User: The target is a DUF2299 domain-containing protein.

Target sequence: MVKDKVEKWCSEEGILKEKVDDPNSEFNLVISFPDEAQVLNILQPKGKDYVWIVSRTVVSSEHKERLKKKSAEELENFLWDLRFTLASRPTSFNLQISNGVLEGFTITYRIYSDGLNKHTLMQAIREVHKSRLIVLWKLIHATK

Starting minibinder sequence: DLYFKLFHFVIPFDDDDDDDDDDEPPYYISILSSPGISEEAMYKEVREVMKKNGVNPDKYDEKIKRRLKKVFGR

Backbone model:
């Protein structure tokens, strides 16, 4: 029932791209948003009453090398600026960091069944993308 | 005007994995790179990401190459 609703809404918006075979989920979808070049997962973990919107990004070796040229103080300020910015948003986040250098990040949002409708789903998709975009832009700006 | 390139692919499940890390969803991973990254450089990046996630990239080498061919227009 949740699966059918989410698939229907994503298809109506033309963003449904793929169904992932995931034994740990009731369903796992790939959607494209805001365009064909960017994707998100929408899934329901088995036995849970929420839908999870997930974006996971890995920083390439090239951008990591550019970050490594910064001082330890500059790296720490960059990471804390990210934390403060992301903590102010309704999405959850996890930063993967090694020796002070950002290696990747995950942005997520949960929608519990009593709050799930097409409006809240589409809002959550936009919020996950905006949080992802904040990290992408700050990272690009810091490594130019 | 384009300041980055994203390449996305699925991290496959490892059949031999007895790992209890059940909160990490299997999903597409996006690699953030320069817009002019070469196909060969992205191939190396994908393989490194798979290794870091406990997946032997040699098992998926042809799938990686096929995906890269489509993304890079070959």
């Amino acid at each position: 029932m949740v699966k059918d609703k989410v698939e229907k809404w994503c298809s109506e918006e033309g963003i449904l791209k793929e169904k992932v075979d995931d034994p740990n989920s009731e369903f796992n979808l790939v959607i494209s948003f805001p365009d064909e070049a960017q994707v998100l997962n929408i899934l329901q973990p088995k036995g849970k009453d929420y839908v999870w919107i997930v974006s996971r990004t890995v920083v390439s070796s090239e951008h990591k090398e550019r970050l490594k040229k910064k001082s330890a103080e500059e790296l720490e300020n960059f990471l804390w600026d990210l934390r403060f910015t992301l903590a102010s948003r309704p999405t959850s986040f996890n930063l993967q960091i090694s020796n002070g250098v950002l290696e990747g990040f995950t942005i997520t949002y949960r929608i519990y069944s009593d709050g799930l409708n097409k409006h809240t789903l589409m809002q959550a998709i936009r919020e996950v993308h905006k949080s992802r975009l904040i990290v992408l832009w700050k990272l690009i700006h810091a490594t130019k | 005007d384009l300041y980055f390139k994203l390449f996305h692919f699925v991290i496959p499940f490892d059949d031999d994995d007895d790992d209890d890390d059940d909160d990490e969803p299997p999903y597409y991973i996006s690699i953030l790179s320069s817009p002019g990254i070469s196909e060969e450089a992205m191939y190396k990046e994908v393989r490194e990401v798979m290794k870091k996630n406990g997946v032997n990239p040699d098992k998926y080498d042809e799938k990686i190459k096929r995906r890269l061919k489509k993304v890079f227009g070959r």

Reply: All structures here are modelled, and every effect on binding is a prediction drawn from them, not a measurement.

User: Is the I29V candidate a better binder than the starting design?

Reply: Yes, it is predicted to be better, and it becomes the current lead. Position 29, in the binder's second strand, rests against target R56 and V58 with either side chain. Valine is one carbon smaller and may fit more comfortably, but the contacts don't explain the gain, especially as binder Y27 loses its hydrogen bond and packing with R56.

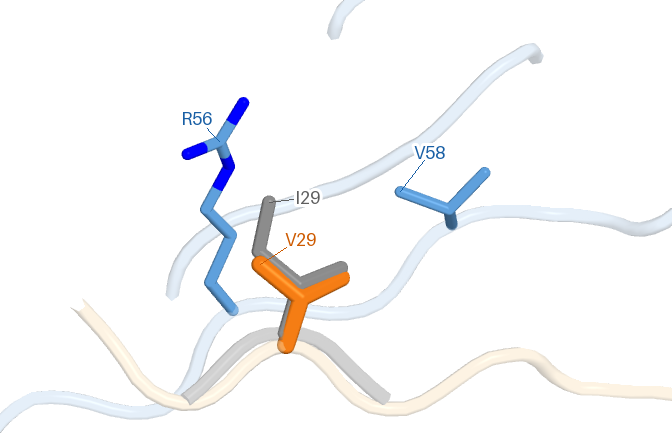
I29V beside target R56 and V58, with the old side chain gray, the new one orange and target residues blue. Dashes in these pictures mark polar contacts in a single prediction; the text follows the consensus of the predictions, so the two can differ.

User: Does the S30A candidate hold the target more tightly?

Reply: Seemingly not; its predicted grip loosens, so S30 stays. This second-strand residue pairs its backbone with those of target R56 and V58. Alanine keeps these hydrogen bonds, so the contacts leave it unclear why the serine hydroxyl matters.

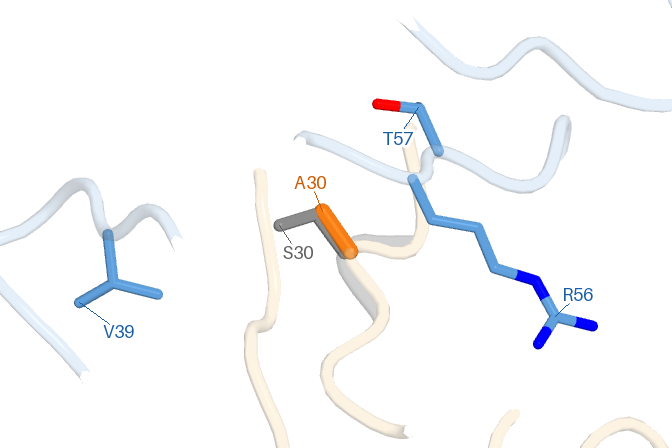
S30A with target V39, R56 and T57.

User: Does N53M give the target a stronger partner than the current lead?

Reply: No, a weaker one is predicted, and the edit is dropped. N53, in the binder's first helix, hydrogen-bonds to target R56, whereas methionine only lies against it. The arginine's charged tip probably prefers an amide oxygen to a nonpolar neighbour.

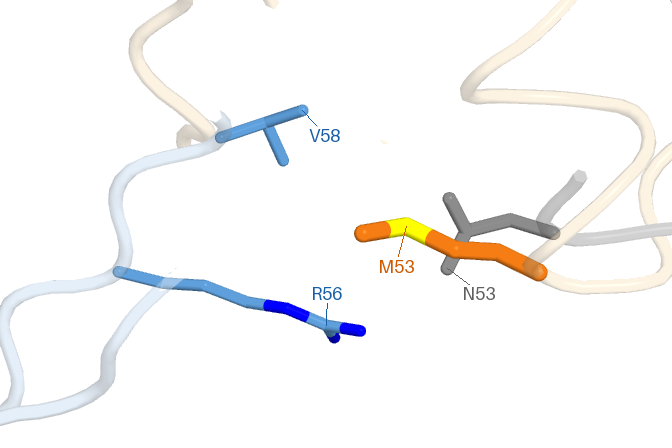
N53M near target R56 and V58.

User: Characterise the effect of L6I+I11W+E24L+N53Q on binding.

Reply: Unfavourable: predicted binding suffers, and the current lead stands. Beforehand, the binder's first-strand L6 touches target Q38 and L136, I11 grazes target R56, loop residue E24 has no steady partner, and N53 hydrogen-bonds to R56. The candidate cannot be placed reliably on the target, so its contacts are unknown and no single edit takes the blame.

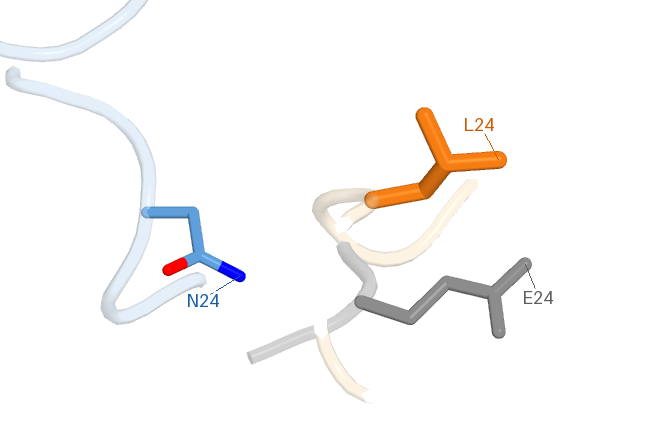
E24L near target N24, with the candidate laid onto the earlier design's pose.

User: Does F4V+H8E+V29D+N53Q damage the interface?

Reply: Yes, binding is expected to suffer greatly, and none of these edits is kept. In the current lead, loop residue F4 covers target L136 and I140, first-strand H8 meets target A37 and V39, V29 sits on target R56 and V58, and N53 bonds to R56. No dependable binding arrangement emerges after the edits. Shrinking a hydrophobic side chain while putting charges against largely nonpolar surfaces could account for that.

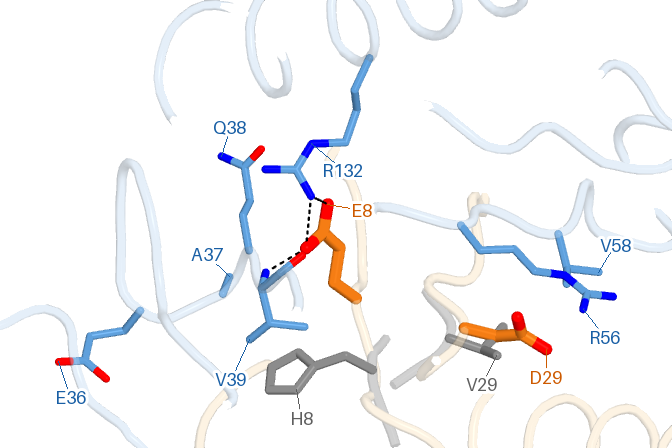
H8E+V29D with target residues including A37, V39, R56 and V58.

User: Is L6I alone a better binder than the current lead?

Reply: No, it is predicted to be poorer, so L6 remains. Leucine nestles against target Q38 and L136, while the isoleucine candidate's placement is uncertain. The two side chains match in size, which suggests that branching next to the backbone suits this spot badly.

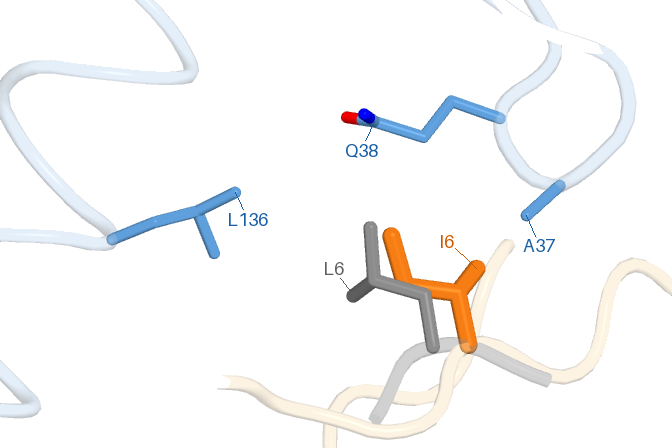
L6I with target A37, Q38 and L136.

User: Does P26S tighten the binder's hold?

Reply: Seemingly not; the modelled grip stays similar, and P26 is retained. This loop proline only brushes target N28, whereas serine makes backbone hydrogen bonds to target D22 and N28. Binder D22 and E24 also gain backbone bonds to target N24, and binder P25 meets target L43. Such bonds may bring little net benefit because they replace bonds to water.

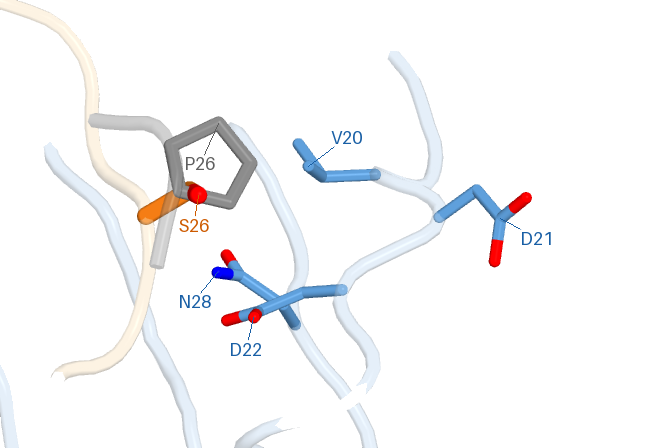
P26S beside target V20, D21, D22 and N28.

User: Does L6M+V10A+Y28D+V49A make a stronger partner for the target?

Reply: No, a far weaker one is predicted, and it is set aside. In the current lead, second-strand Y28 hydrogen-bonds to target E18 and lies across E18, V30 and V39. Binder L6 contacts target Q38 and L136, helical V49 contacts target V58, and first-strand V10 has no lasting contact. The candidate has no trustworthy bound model. Lost hydrophobic bulk and an acid facing E18 are plausible causes, though their effects cannot be separated.

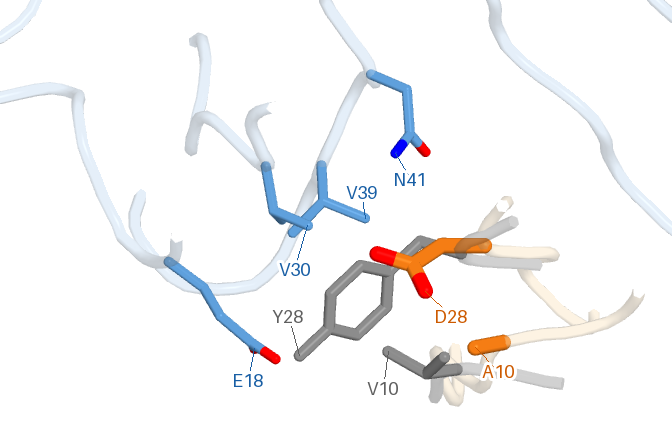
Y28D+V10A with target E18, V30, V39 and N41.

User: How does S34G affect binding?

Reply: Unfavourably: computed binding declines, so the current lead is unchanged. The binder's loop serine hydrogen-bonds to target E62, which glycine does only through the backbone. Binder L6 also loses target L136, although binder Y27 gains packing against target N41, V54 and R56. Glycine may leave the loop too flexible.

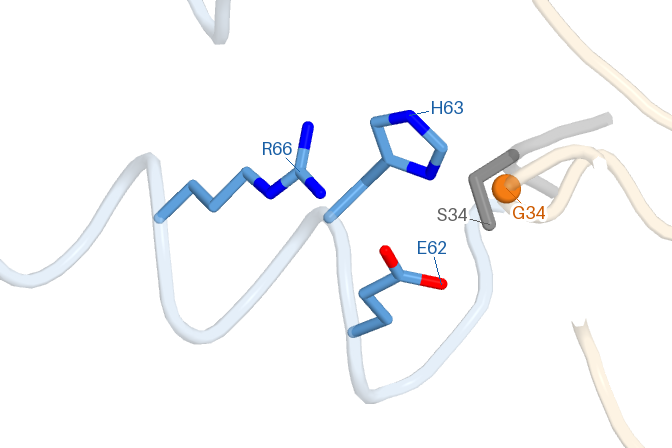
S34G near target E62, H63 and R66.

User: Does L32V harm the interface?

Reply: No, it is predicted to benefit binding, and it joins the current lead. This second-strand position keeps its backbone bonds to target V58 and S60, while its side-chain contacts shift from target L136 and L139 to T57 and L136. Binder S34 adds a backbone bond to target E62. Valine favours strand geometry and may steady the pairing.

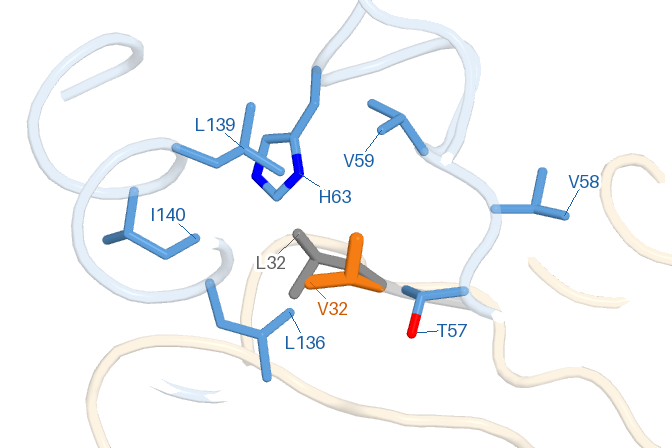
L32V among target residues including T57, V58, L136 and L139.

User: Is the L6E candidate a better binder than the current lead?

Reply: No, it is predicted to be much poorer and is discarded. Leucine presses against target Q38 and L136, but glutamate hardly reaches them or A37. Binder H8 loses a hydrogen bond to target K17 and binder Y28 its packing with target E18, although binder Y3 gains target I140. A charge is probably costly on this partly nonpolar patch.

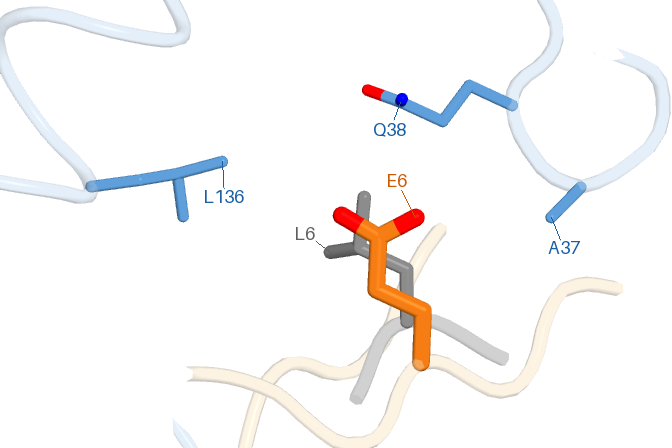
L6E beside target A37, Q38 and L136.

User: Does V10L+S33A+S34P+G36S hold on more tightly?

Reply: Seemingly yes; the predicted grip tightens, making this the current lead. Binder L10 now reaches target V20, and P34 trades serine's hydrogen bonds to target E62 for packing against E62, H63 and R66. Binder A33 and S36 only skim the target. Elsewhere, binder Y3 gains target I140 and H8 exchanges target K17 for A37, while L6 loses target L136. Added packing and a stiffer loop may both help, but no edit is tested alone.

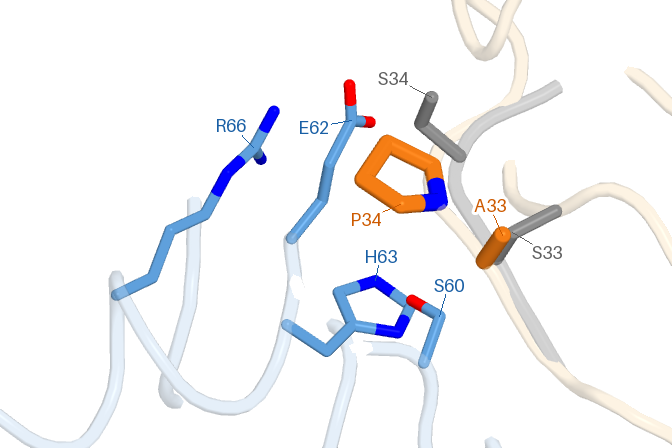
S34P+S33A with target S60, E62, H63 and R66.

User: Does Y3G give the target a stronger partner?

Reply: No, a weaker one is expected, so Y3 stays. This tyrosine, in the binder's opening loop, leans on target I140, which glycine scarcely touches. Binder H8 also loses target A37, and binder V32 loses target L139. The ring may help anchor this end of the binder.

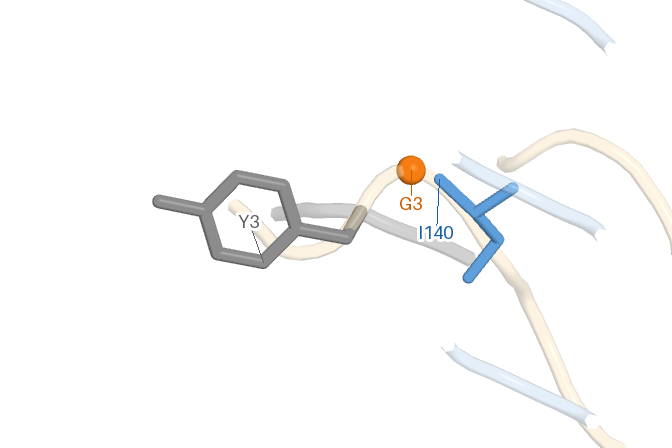
Y3G next to target I140.

User: Characterise the effect of F4L+L6F+F13V+Y28R.

Reply: Unfavourable: modelled binding weakens, and the edits are dropped. Binder L4 still meets target L136 and I140, and F6 meets target Q38 and L136, but loop residue V13 gives up phenylalanine's contact with target P23. Binder R28 replaces tyrosine's hydrogen bond and packing at target E18 with a salt bridge, keeping its other partners. Binder H8 and V32 lose some packing too. The new charge pair may not offset a poorer overall fit, though the responsible edit is unclear.

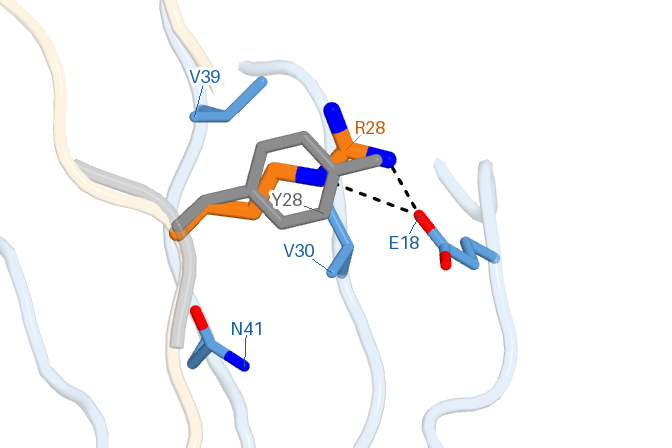
Y28R with target E18, V30, V39 and N41.

User: Does E45D damage the interface?

Reply: No, binding is predicted to hold, but without a gain the current lead keeps E45. From the binder's helix, either acid fits against target S60 and S61 and hydrogen-bonds to the side chain and backbone of S61, so length seems unimportant. Binder Y3, F13 and V32 lose contact with target I140, P23 and V59 respectively, at no evident net cost.

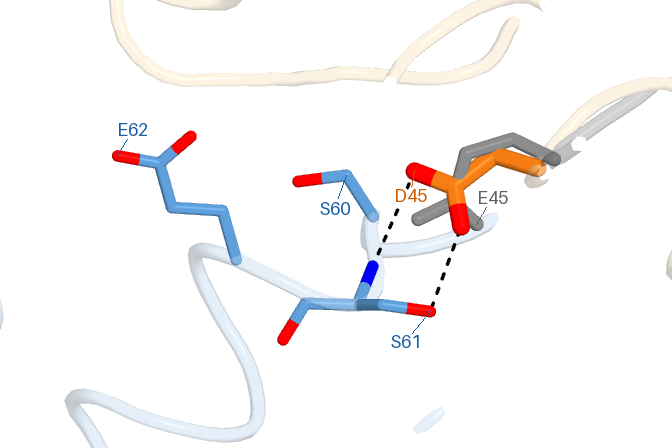
E45D beside target S60, S61 and E62.

User: Is H8N+Y27L+M50Y a better binder than the current lead?

Reply: Yes, it is predicted to be better, and all three edits are carried forward. In the second strand, L27 keeps tyrosine's contacts with target N41 and R56 and adds V54, a natural partner for leucine. Binder N8 preserves the hydrogen bond to target A37's backbone and the contact with V39, but no longer packs against A37. Helix position 50 has no steady target contact either way. The added nonpolar contact may explain the gain, but the credit belongs to the set.

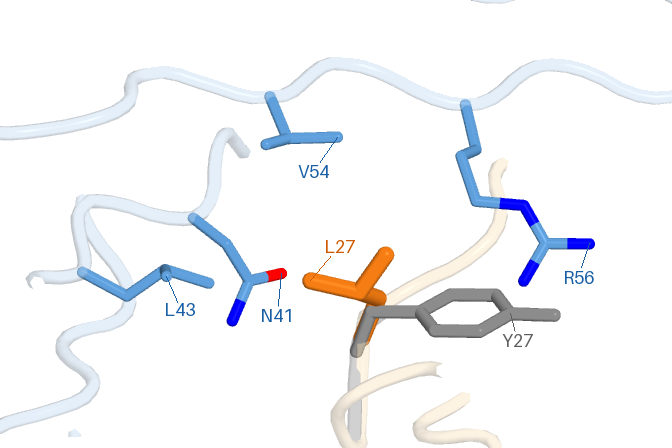
Y27L among target N41, L43, V54 and R56.

User: Which design is best overall, and what does this target want from a binder?

Reply: The best carries H8N+V10L+Y27L+I29V+L32V+S33A+S34P+G36S+M50Y and is predicted to bind far better than the start, with a confidently modelled interface.

Its sequence: DLYFKLFNFLIPFDDDDDDDDDDEPPLYVSIVAPPSISEEAMYKEVREVYKKNGVNPDKYDEKIKRRLKKVFGR

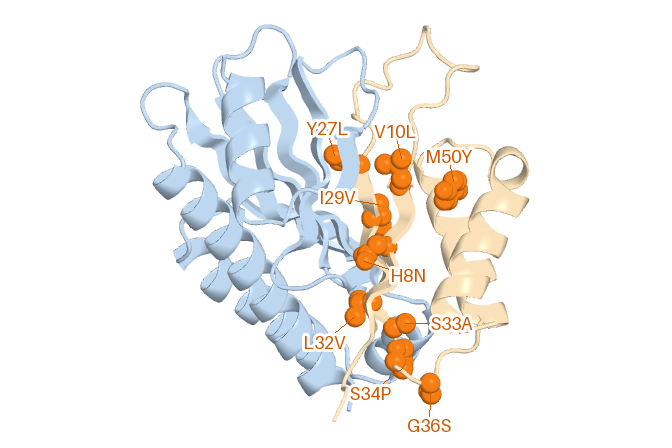
The whole final complex, with the target pale blue, the binder pale orange and side chains that differ from the start as orange spheres.

The predictions favour a binder strand that pairs with the target backbone at R56, V58 and S60 through binder positions 30 and 32. Single edits support serine over alanine at 30 and compact valines at 29 and 32. In the same strand, the best design has a tyrosine at 28 that bonds to target E18 and covers V30 and V39.

Around that strand, the models favour hydrophobic packing: binder Y3 and F4 over the target's L136 and I140 patch, leucine at 6 against target Q38 and L136, and V49 on target V58. Binder L10 on target V20, L27 on target V54, P34 against the target's E62 to R66 helical stretch, and N8 bonded to target A37 also look useful, though each is supported only in combination. From the binder's helix, the favoured polar contacts are asparagine at 53 for target R56 and either acid at 45 for target S61. Binder K52 forms a salt bridge with target E103, but its contribution is untested.

The predictions argue against glutamate or isoleucine at binder position 6, glycine at 3 or 34, and methionine at 53. Less directly, since the evidence comes from combined edits, they also disfavour acids at 8, 28 and 29, where the binder lies against nonpolar parts of the target.